Q: What is the target, and where does the antibody meet it?

A: It is the small ribosomal subunit protein uS15 from Chlamydia abortus. The site is a helical surface that mixes hydrophobic side chains with many arginines and lysines.

Q: Here is the target sequence: MSLDKGTKEEITKKFQLHEKDTGSADVQIAILTEHITELKEHLKRSPKDQNSRLALLKLVGQRRKLLEYLNSTDTERYKNLISRLNLRK

And here is the starting antibody Fv: VH: EVQLVQSGAEVKKPGSSVKVSCKASGYTFDFYAIHWVRQAPGQGLEWIGEIAPYFNETKYNQKFKDRATLTVDKSTSTAYMELSSLRSEDTAVYYCARSDLISLDYLIDVWGQGTLVTVSS VL: DIQMTQSPSSVSASVGDRVTITCKASQSILDFLAWYQQKPGKSPKLLIYKAGNRASGVPSRFSDSGSGTDFTLTISSLQPEDFATYFCQQYIYSPLTFGGGTKVEIK

Predicted structure:
Amino acid sequence: MSLDKGTKEEITKKFQLHEKDTGSADVQIAILTEHITELKEHLKRSPKDQNSRLALLKLVGQRRKLLEYLNSTDTERYKNLISRLNLRK
Amino acid sequence: EVQLVQSGAEVKKPGSSVKVSCKASGYTFDFYAIHWVRQAPGQGLEWIGEIAPYFNETKYNQKFKDRATLTVDKSTSTAYMELSSLRSEDTAVYYCARSDLISLDYLIDVWGQGTLVTVSS
Amino acid sequence: DIQMTQSPSSVSASVGDRVTITCKASQSILDFLAWYQQKPGKSPKLLIYKAGNRASGVPSRFSDSGSGTDFTLTISSLQPEDFATYFCQQYIYSPLTFGGGTKVEIK
């Protein structure tokens, strides 16, 4: 299950560091977080879908690596991003 | 019902090791990290470390890094904490606890019942 | 490491009293603070997390306030079952760190 292009563009706009930013850790983590949320909701409806379970865990792992990178390089940006992502929920 | 059930109390001599088990049930084991926290008599809580079972990744409090080993057995949904070179000041109740790996923070929502480890000569 | 300084270390109060416990972080933890209740011989139980979110089954007499570095837990009308030790904890940075605890004794 993949995130659609329009949703990715909306998230990129919200989290970009500047207008041309499509690949920063902030944008990537935000896109991963939305995709993880969609897979989590799918698994509530289809709890035996092992392919989606594996996909969810892989995305969580990717996000963990990016978060560790962001925290090691810019702790204040890390804190602000975590706060913003949790406010959406 | 979500549960973390720990092994029973232990009495150990200085210099030996202890291995405490924590069996998880009622939830998807791979989606949660297991933390280990201890509480000496009359003292506060002290974080030892965490293990993320799916990733087989550990983080340790620097204080314990040389003596603590965290492992899991995914087939039985059981986490283990081993503490070596025990001293009398390691006398404490040892807890396992979980946090959601899908979450962006380390909120602990469920604790095991605790395992008393007494180190005496 | 984030040091969590909790005060007071103990308090004696009567049923019906308002009890306030404070917790200070050595640097900003935003709103990522949790409060736990621990009764004698039992494990900690989550009471409140992230700016006033009470865990399931926690009575409304328990509330918290604060952000950044200064936080409070308030029990608006102390009940006999509230005899316990209370801990704060920051949950955004590794290592996870706890306050030293506040023992609430009922007269």

How should I read your answers?

A: Structures and outcomes alike are computed rather than measured, so treat them as plausible guesses. Numbering runs sequentially along each chain. Antibody residues are marked heavy or light, and all others belong to the target. Each round is compared with the parent sequence, the best design so far.

Q: Will the target be bound less tightly with methionine in place of light Lys50?

A: No, about equally tightly, by prediction, so the parent sequence stays. Either side chain only grazes Asn86, which suggests that the charge contributes little here.

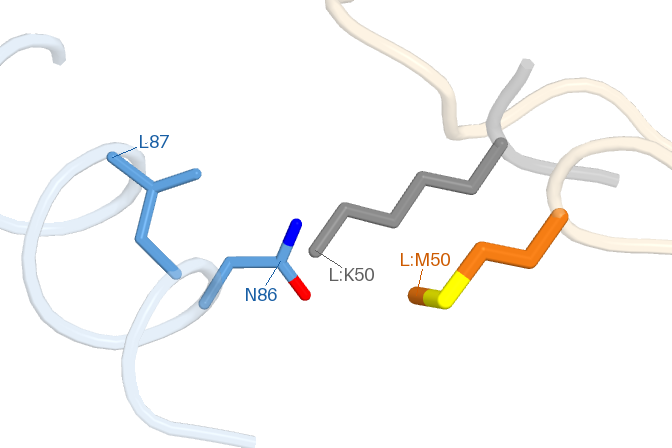
Methionine (new, orange) in place of light Lys50 (old, gray), near the target's Asn86 and Leu87 (blue). Each close-up shows one of several predicted models, with close polar atoms joined by dashes; the description keeps to bonds found in a majority of the models.

Q: What happens to complex formation with glutamine in place of heavy Leu104 and isoleucine in place of light Phe32?

A: It is predicted to be probably disfavoured, and neither is kept. The leucine lies against Arg63, Ile82 and Leu85, whereas glutamine meets Leu67 and makes a backbone hydrogen bond to Arg88. The light change trades Ile82 and Asn86 for Arg88. Lost hydrophobic cover on Ile82 may matter, though either change could be responsible.

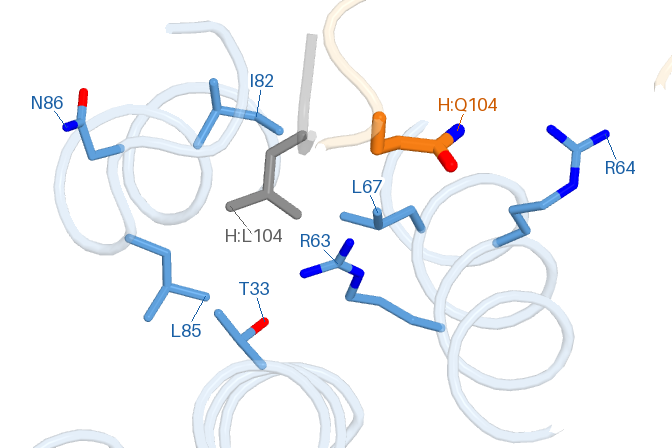
Glutamine in place of heavy Leu104, with Arg63, Leu67, Ile82 and Leu85.

Q: Good or bad for binding: phenylalanine in place of heavy Tyr54?

A: Bad, in the prediction, so tyrosine stays. Both rings rest on Leu57, and the missing hydroxyl has no evident partner. Heavy Leu104 loses Leu85, but contacts form elsewhere, leaving the decline unexplained.

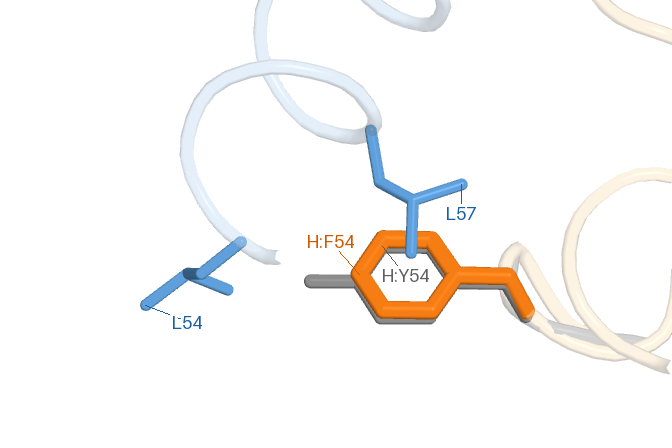
Phenylalanine in place of heavy Tyr54, beside Leu54 and Leu57.

Q: Take methionine in place of heavy Tyr54, tyrosine in place of light Ser28 and threonine in place of light Lys50. Is that a poorer binder than the parent sequence?

A: Yes, it is predicted to be far poorer, and is dropped. Methionine reaches Leu57 and Val60, but heavy Phe31 comes away from Arg53 and Leu57. The serine's backbone hydrogen bond to Lys79 disappears, and neither new light residue holds a lasting contact. Both chains seem to suffer, and no single change can be blamed.

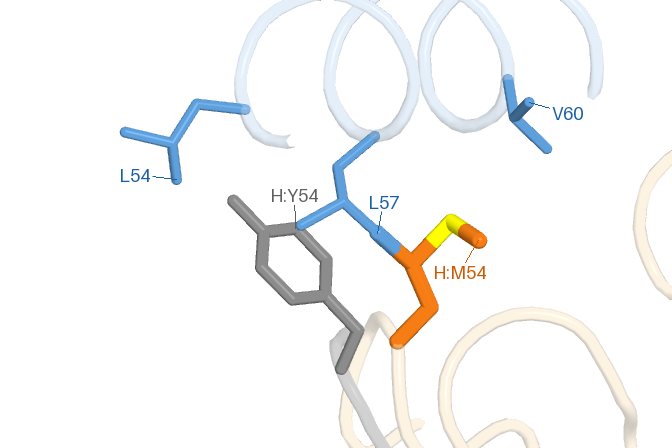
Methionine in place of heavy Tyr54, with Leu54, Leu57 and Val60.

Q: Is complex formation favoured or disfavoured by tryptophan in place of heavy Phe31 with asparagine in place of heavy Lys59?

A: Disfavoured, as modelled, so both are discarded. Tryptophan keeps Arg53 and Leu57 but loses Leu56, while asparagine, like lysine, only skims Glu68. Heavy Leu104 also parts from Arg63 and Leu85, so the cost may lie partly away from the changed positions.

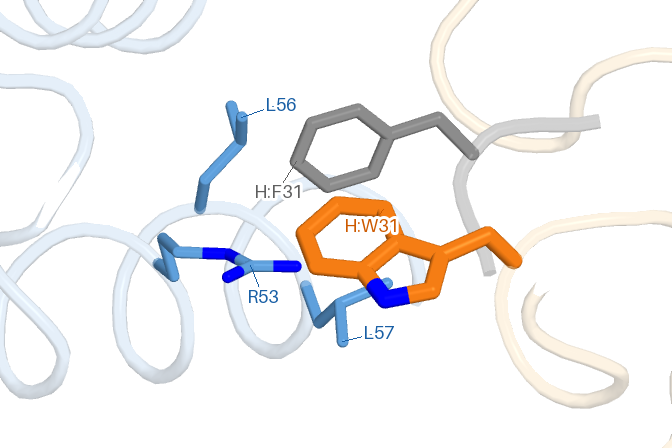
Tryptophan in place of heavy Phe31, with Arg53, Leu56 and Leu57.

Q: Will the target be held less tightly with aspartate in place of heavy Phe55, valine in place of light Leu30 and tyrosine in place of light Lys50?

A: Yes, less tightly, by prediction, and none is retained. The phenylalanine covers Val60, Gly61 and Arg64, whereas aspartate finds no stable partner, and heavy Glu57 loses its salt bridge to Arg64. The shorter valine scarcely reaches Lys79, and tyrosine merely brushes Asn86. Losing the ring is a plausible cause, but is not isolated.

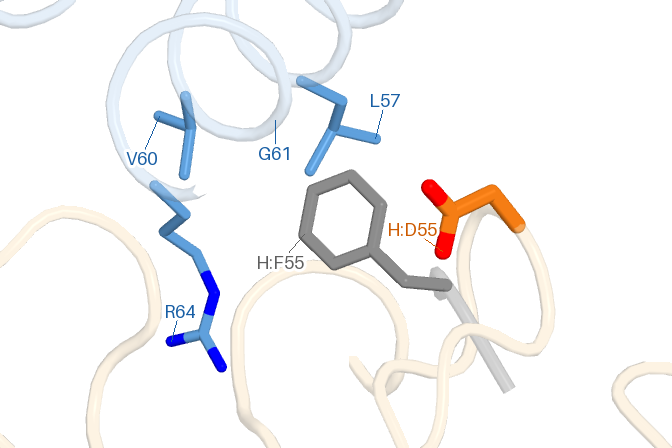
Aspartate in place of heavy Phe55, with Val60, Gly61 and Arg64.

Q: How does valine in place of heavy Ile102 affect complex formation?

A: It is predicted to leave it about the same, so the parent sequence stands. Valine preserves the backbone hydrogen bond to Arg63 and settles against Lys40, Leu56 and Val60. Heavy Phe31 loses Leu56 and heavy Leu104 loses Ile82, perhaps cancelling those gains.

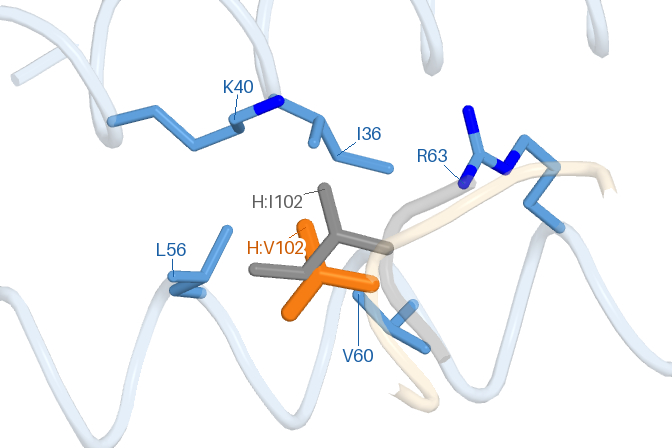
Valine in place of heavy Ile102, among Lys40, Leu56, Val60 and Arg63.

Q: Good or bad for binding: tryptophan in place of heavy Phe31, alone?

A: Neither, as computed, and phenylalanine stays. The larger ring keeps Arg53 but gives up Leu56 and Leu57, while heavy Ile102 gains Lys40 and Val60. This hints that the earlier paired loss comes from asparagine at heavy 59, or from the combination.

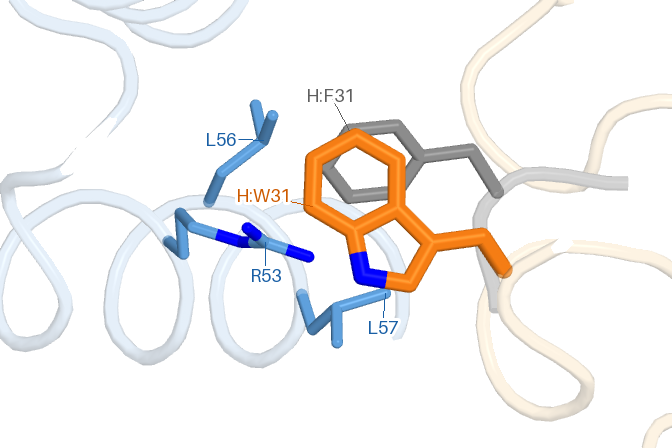
Tryptophan in place of heavy Phe31, beside Arg53, Leu56 and Leu57.

Q: Does histidine in place of light Lys50 make a poorer binder?

A: No, an equivalent one is expected, and it is not adopted. Histidine grazes Lys89 as well as Asn86. The position again looks too peripheral to matter much.

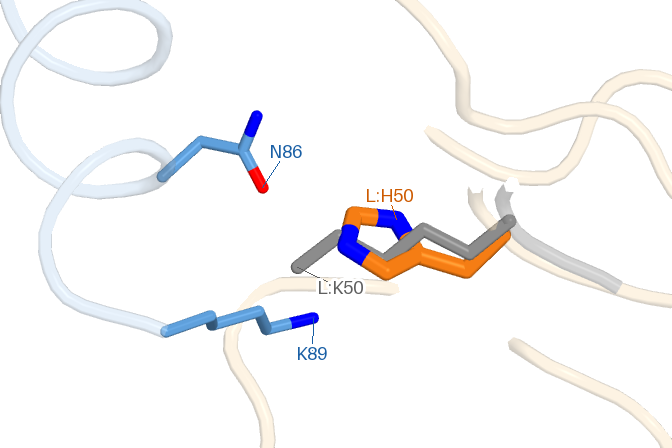
Histidine in place of light Lys50 near Asn86 and Lys89, with the old binder laid onto the new pose.

Q: Is complex formation favoured or disfavoured by alanine in place of heavy Ile102?

A: Favoured, by prediction, and this becomes the parent sequence. The backbone hydrogen bond to Arg63 needs no large side chain and persists, while the methyl group touches Lys40. A small residue may fit more easily, since valine touches more without benefit. Heavy Glu57 also leaves the like-charged Glu68, but that happens in neutral rounds too.

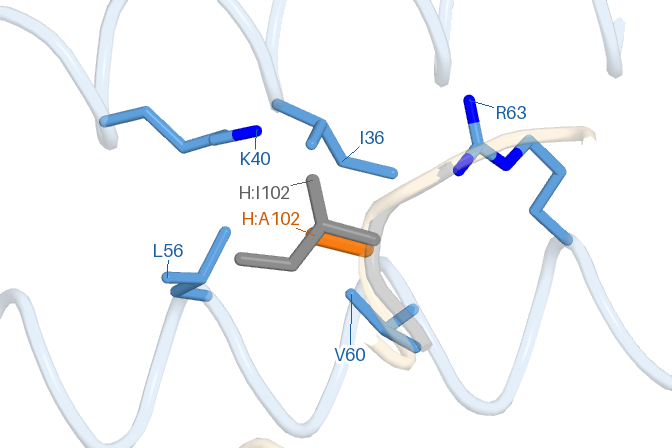
Alanine in place of heavy Ile102, with Lys40, Val60 and Arg63.

Q: Will the target be bound less tightly with aspartate in place of light Tyr93?

A: No, about as tightly in the model, so tyrosine remains. The ring's packing against Tyr78 and Lys79 gives way to a hydrogen bond with Asn71, and heavy Lys59 gains a salt bridge to Glu68. Polar gains may balance the lost packing.

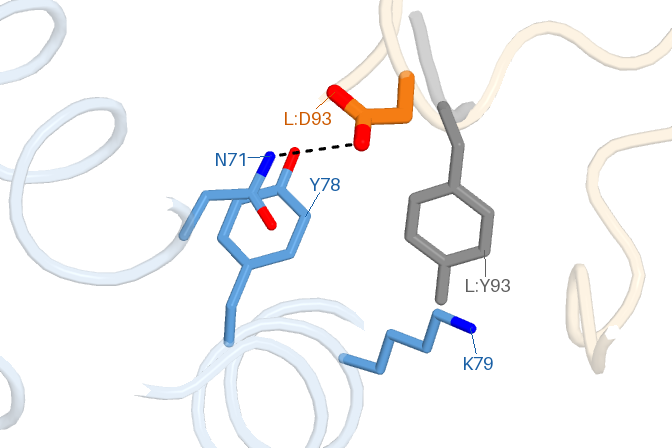
Aspartate in place of light Tyr93, with Asn71, Tyr78 and Lys79.

Q: What does tyrosine in place of heavy Phe55 do to complex formation?

A: It is predicted to have little effect, and is not carried forward. The ring still covers Val60, Gly61 and Arg64, and its hydroxyl adds hydrogen bonds to the backbone of Leu57 and Gly61. However, salt bridges from heavy Glu50 to Arg64 and heavy Asp100 to Lys40 are lost.

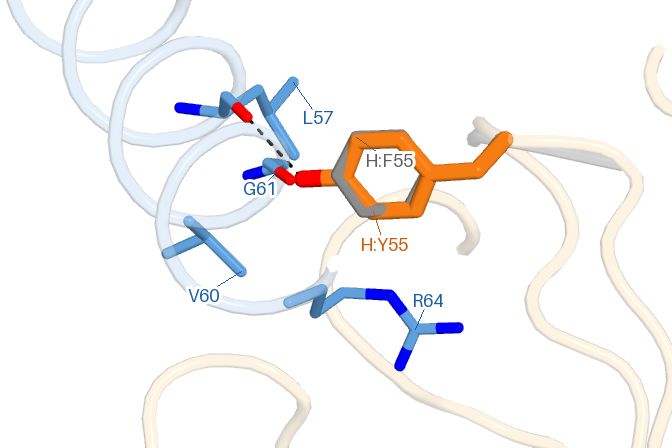
Tyrosine in place of heavy Phe55, with Leu57, Val60, Gly61 and Arg64.

Q: Good or bad for binding: glutamate in place of heavy Leu104 with tryptophan in place of light Ile92?

A: Bad, as predicted, and both are dropped. Glutamate gives up Leu85 and forms salt bridges with Lys40 and Arg63, while the light change exchanges Ile82 for Leu87 and Arg88. The antibody shifts, losing existing salt bridges and bringing like charges together. The new charge pairs apparently cannot repay that rearrangement, whichever change drives it.

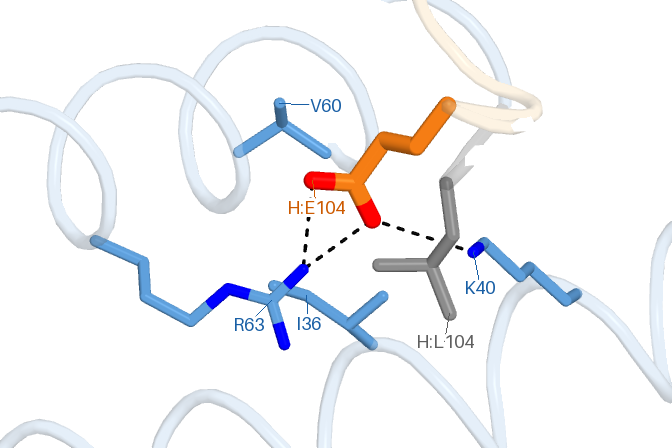
Glutamate in place of heavy Leu104 near Lys40, Val60 and Arg63, with the old binder laid onto the new pose.

Q: Consider phenylalanine in place of heavy Tyr54, tyrosine in place of heavy Phe55 and isoleucine in place of heavy Ala102. Is that a poorer binder?

A: No, it is modelled as equivalent, so the parent sequence holds. Phenylalanine touches Leu54 besides Leu57, tyrosine bonds to the backbone of Leu57 and Gly61, and isoleucine keeps alanine's contacts. Phenylalanine and isoleucine each fare worse in earlier comparisons, so the tyrosine may compensate here.

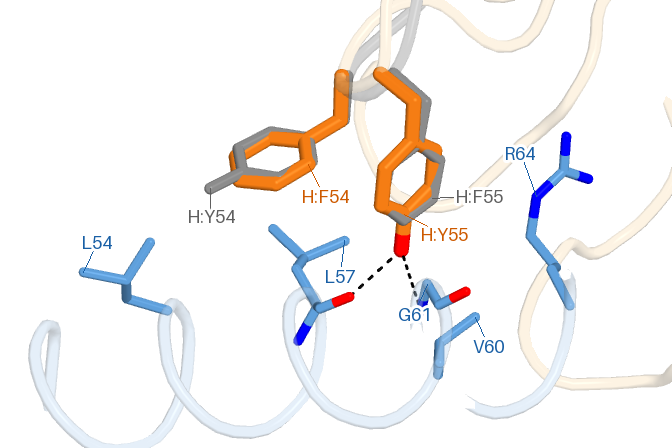
Phenylalanine in place of heavy Tyr54 and tyrosine in place of heavy Phe55, with Leu54, Leu57, Gly61 and Arg64.

Q: Is complex formation favoured or disfavoured by isoleucine in place of heavy Leu104?

A: Favoured, as computed, and it joins the parent sequence. The side chain stays hydrophobic but branches nearer the backbone, leaning on Ile82 instead of Arg63 and Leu85. Its shape may suit this setting, though the contacts alone do not explain the gain.

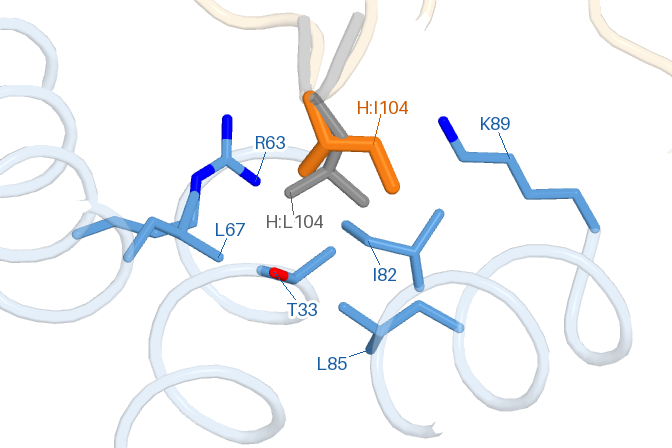
Isoleucine in place of heavy Leu104, with Arg63, Ile82 and Leu85.

Q: On this parent sequence, will tyrosine in place of heavy Phe55 loosen binding?

A: No, predicted binding is about equally tight, and phenylalanine stays. The ring's packing is preserved and the hydrogen bonds to the Leu57 and Gly61 backbone appear again. They may only repay the cost of taking a hydroxyl out of water.

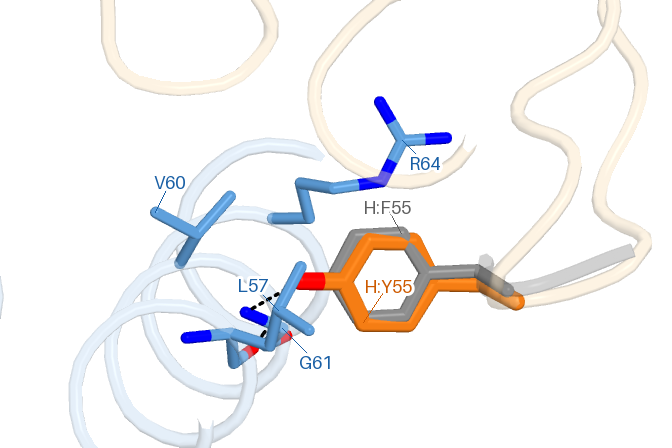
Tyrosine in place of heavy Phe55, beside Leu57, Val60, Gly61 and Arg64.

Q: How does complex formation respond to leucine in place of heavy Ile104, tyrosine in place of light Leu30 and isoleucine in place of light Tyr93?

A: It is predicted to be slightly favoured, and all three are carried forward. Leucine adds Arg63 and Leu85 while retaining Ile82. Where light Leu30 meets Ile82 and Ser83, tyrosine lies along Lys79, Asn80 and Ser83 and hydrogen-bonds to Asn80, which may suit this polar stretch. Light Ile93 keeps Tyr78 and Lys79. The credit belongs to the set.

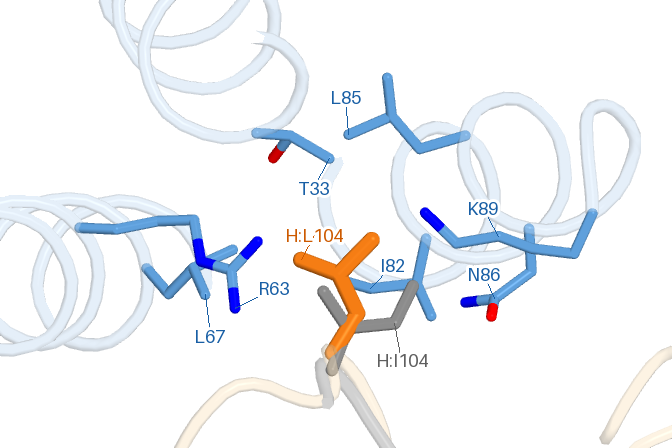
Leucine in place of heavy Ile104, with Arg63, Ile82 and Leu85.

Q: Good or bad for binding: tyrosine in place of heavy Phe55 with leucine in place of light Ser94?

A: Good, by a slight predicted margin, and both are kept. Tyrosine trades packing against Leu57 for hydrogen bonds to the Leu57 and Gly61 backbone, still covering Val60, Gly61 and Arg64. Neither residue at light 94 consistently reaches the target. With the tyrosine alone neutral earlier, the source of the gain is unclear.

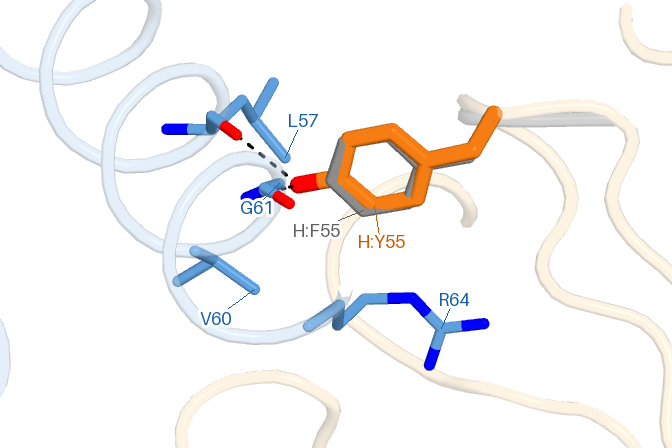
Tyrosine in place of heavy Phe55, near Leu57, Val60, Gly61 and Arg64.

Q: Which design is best overall?

A: The one carrying heavy Tyr55 and Ala102 with light Tyr30, Ile93 and Leu94, which is predicted to bind far better than the start, with a confidently modelled interface. Its sequence is: VH: EVQLVQSGAEVKKPGSSVKVSCKASGYTFDFYAIHWVRQAPGQGLEWIGEIAPYYNETKYNQKFKDRATLTVDKSTSTAYMELSSLRSEDTAVYYCARSDLASLDYLIDVWGQGTLVTVSS VL: DIQMTQSPSSVSASVGDRVTITCKASQSIYDFLAWYQQKPGKSPKLLIYKAGNRASGVPSRFSDSGSGTDFTLTISSLQPEDFATYFCQQYIILPLTFGGGTKVEIK

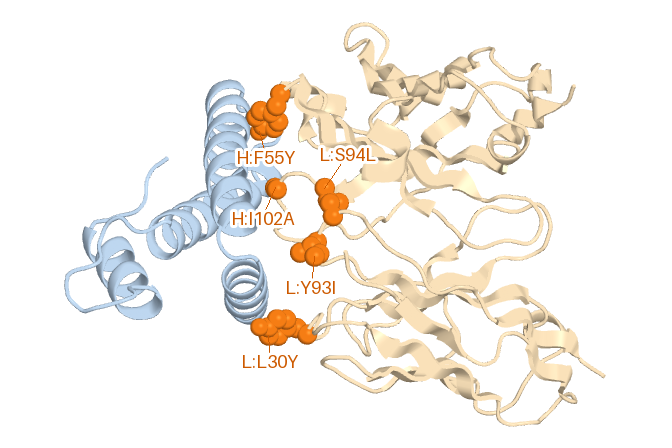
The whole final complex, with the target pale blue, the binder pale orange and side chains that differ from the start as orange spheres.

Q: What does this target want from a binder?

A: The predictions favour aromatic rings at heavy 31, 54 and 55, along the helix from Arg53 to Arg64, with tyrosine preferred at heavy 54. They favour a small residue at heavy 102, its backbone bonded to Arg63, and leucine or isoleucine at heavy 104, near Ile82. Around these, heavy Glu57, heavy Lys59 and heavy Asp100 pair with Arg64, Glu68 and Lys40, respectively.

On the light chain, they favour aromatic or aliphatic side chains at 30, 32, 92 and 93, covering Tyr78 to Asn86, plus the backbone bond from light Ser28 to Lys79. Light 93 also tolerates aspartate, and light 50 seems permissive. They disfavour variants that remove the ring at heavy 54 or 55 or make heavy 104 polar, although those changes always come with others. Despite the site's many positive charges, the predictions argue against trading hydrophobic packing at heavy 55 or 104 for an acidic side chain.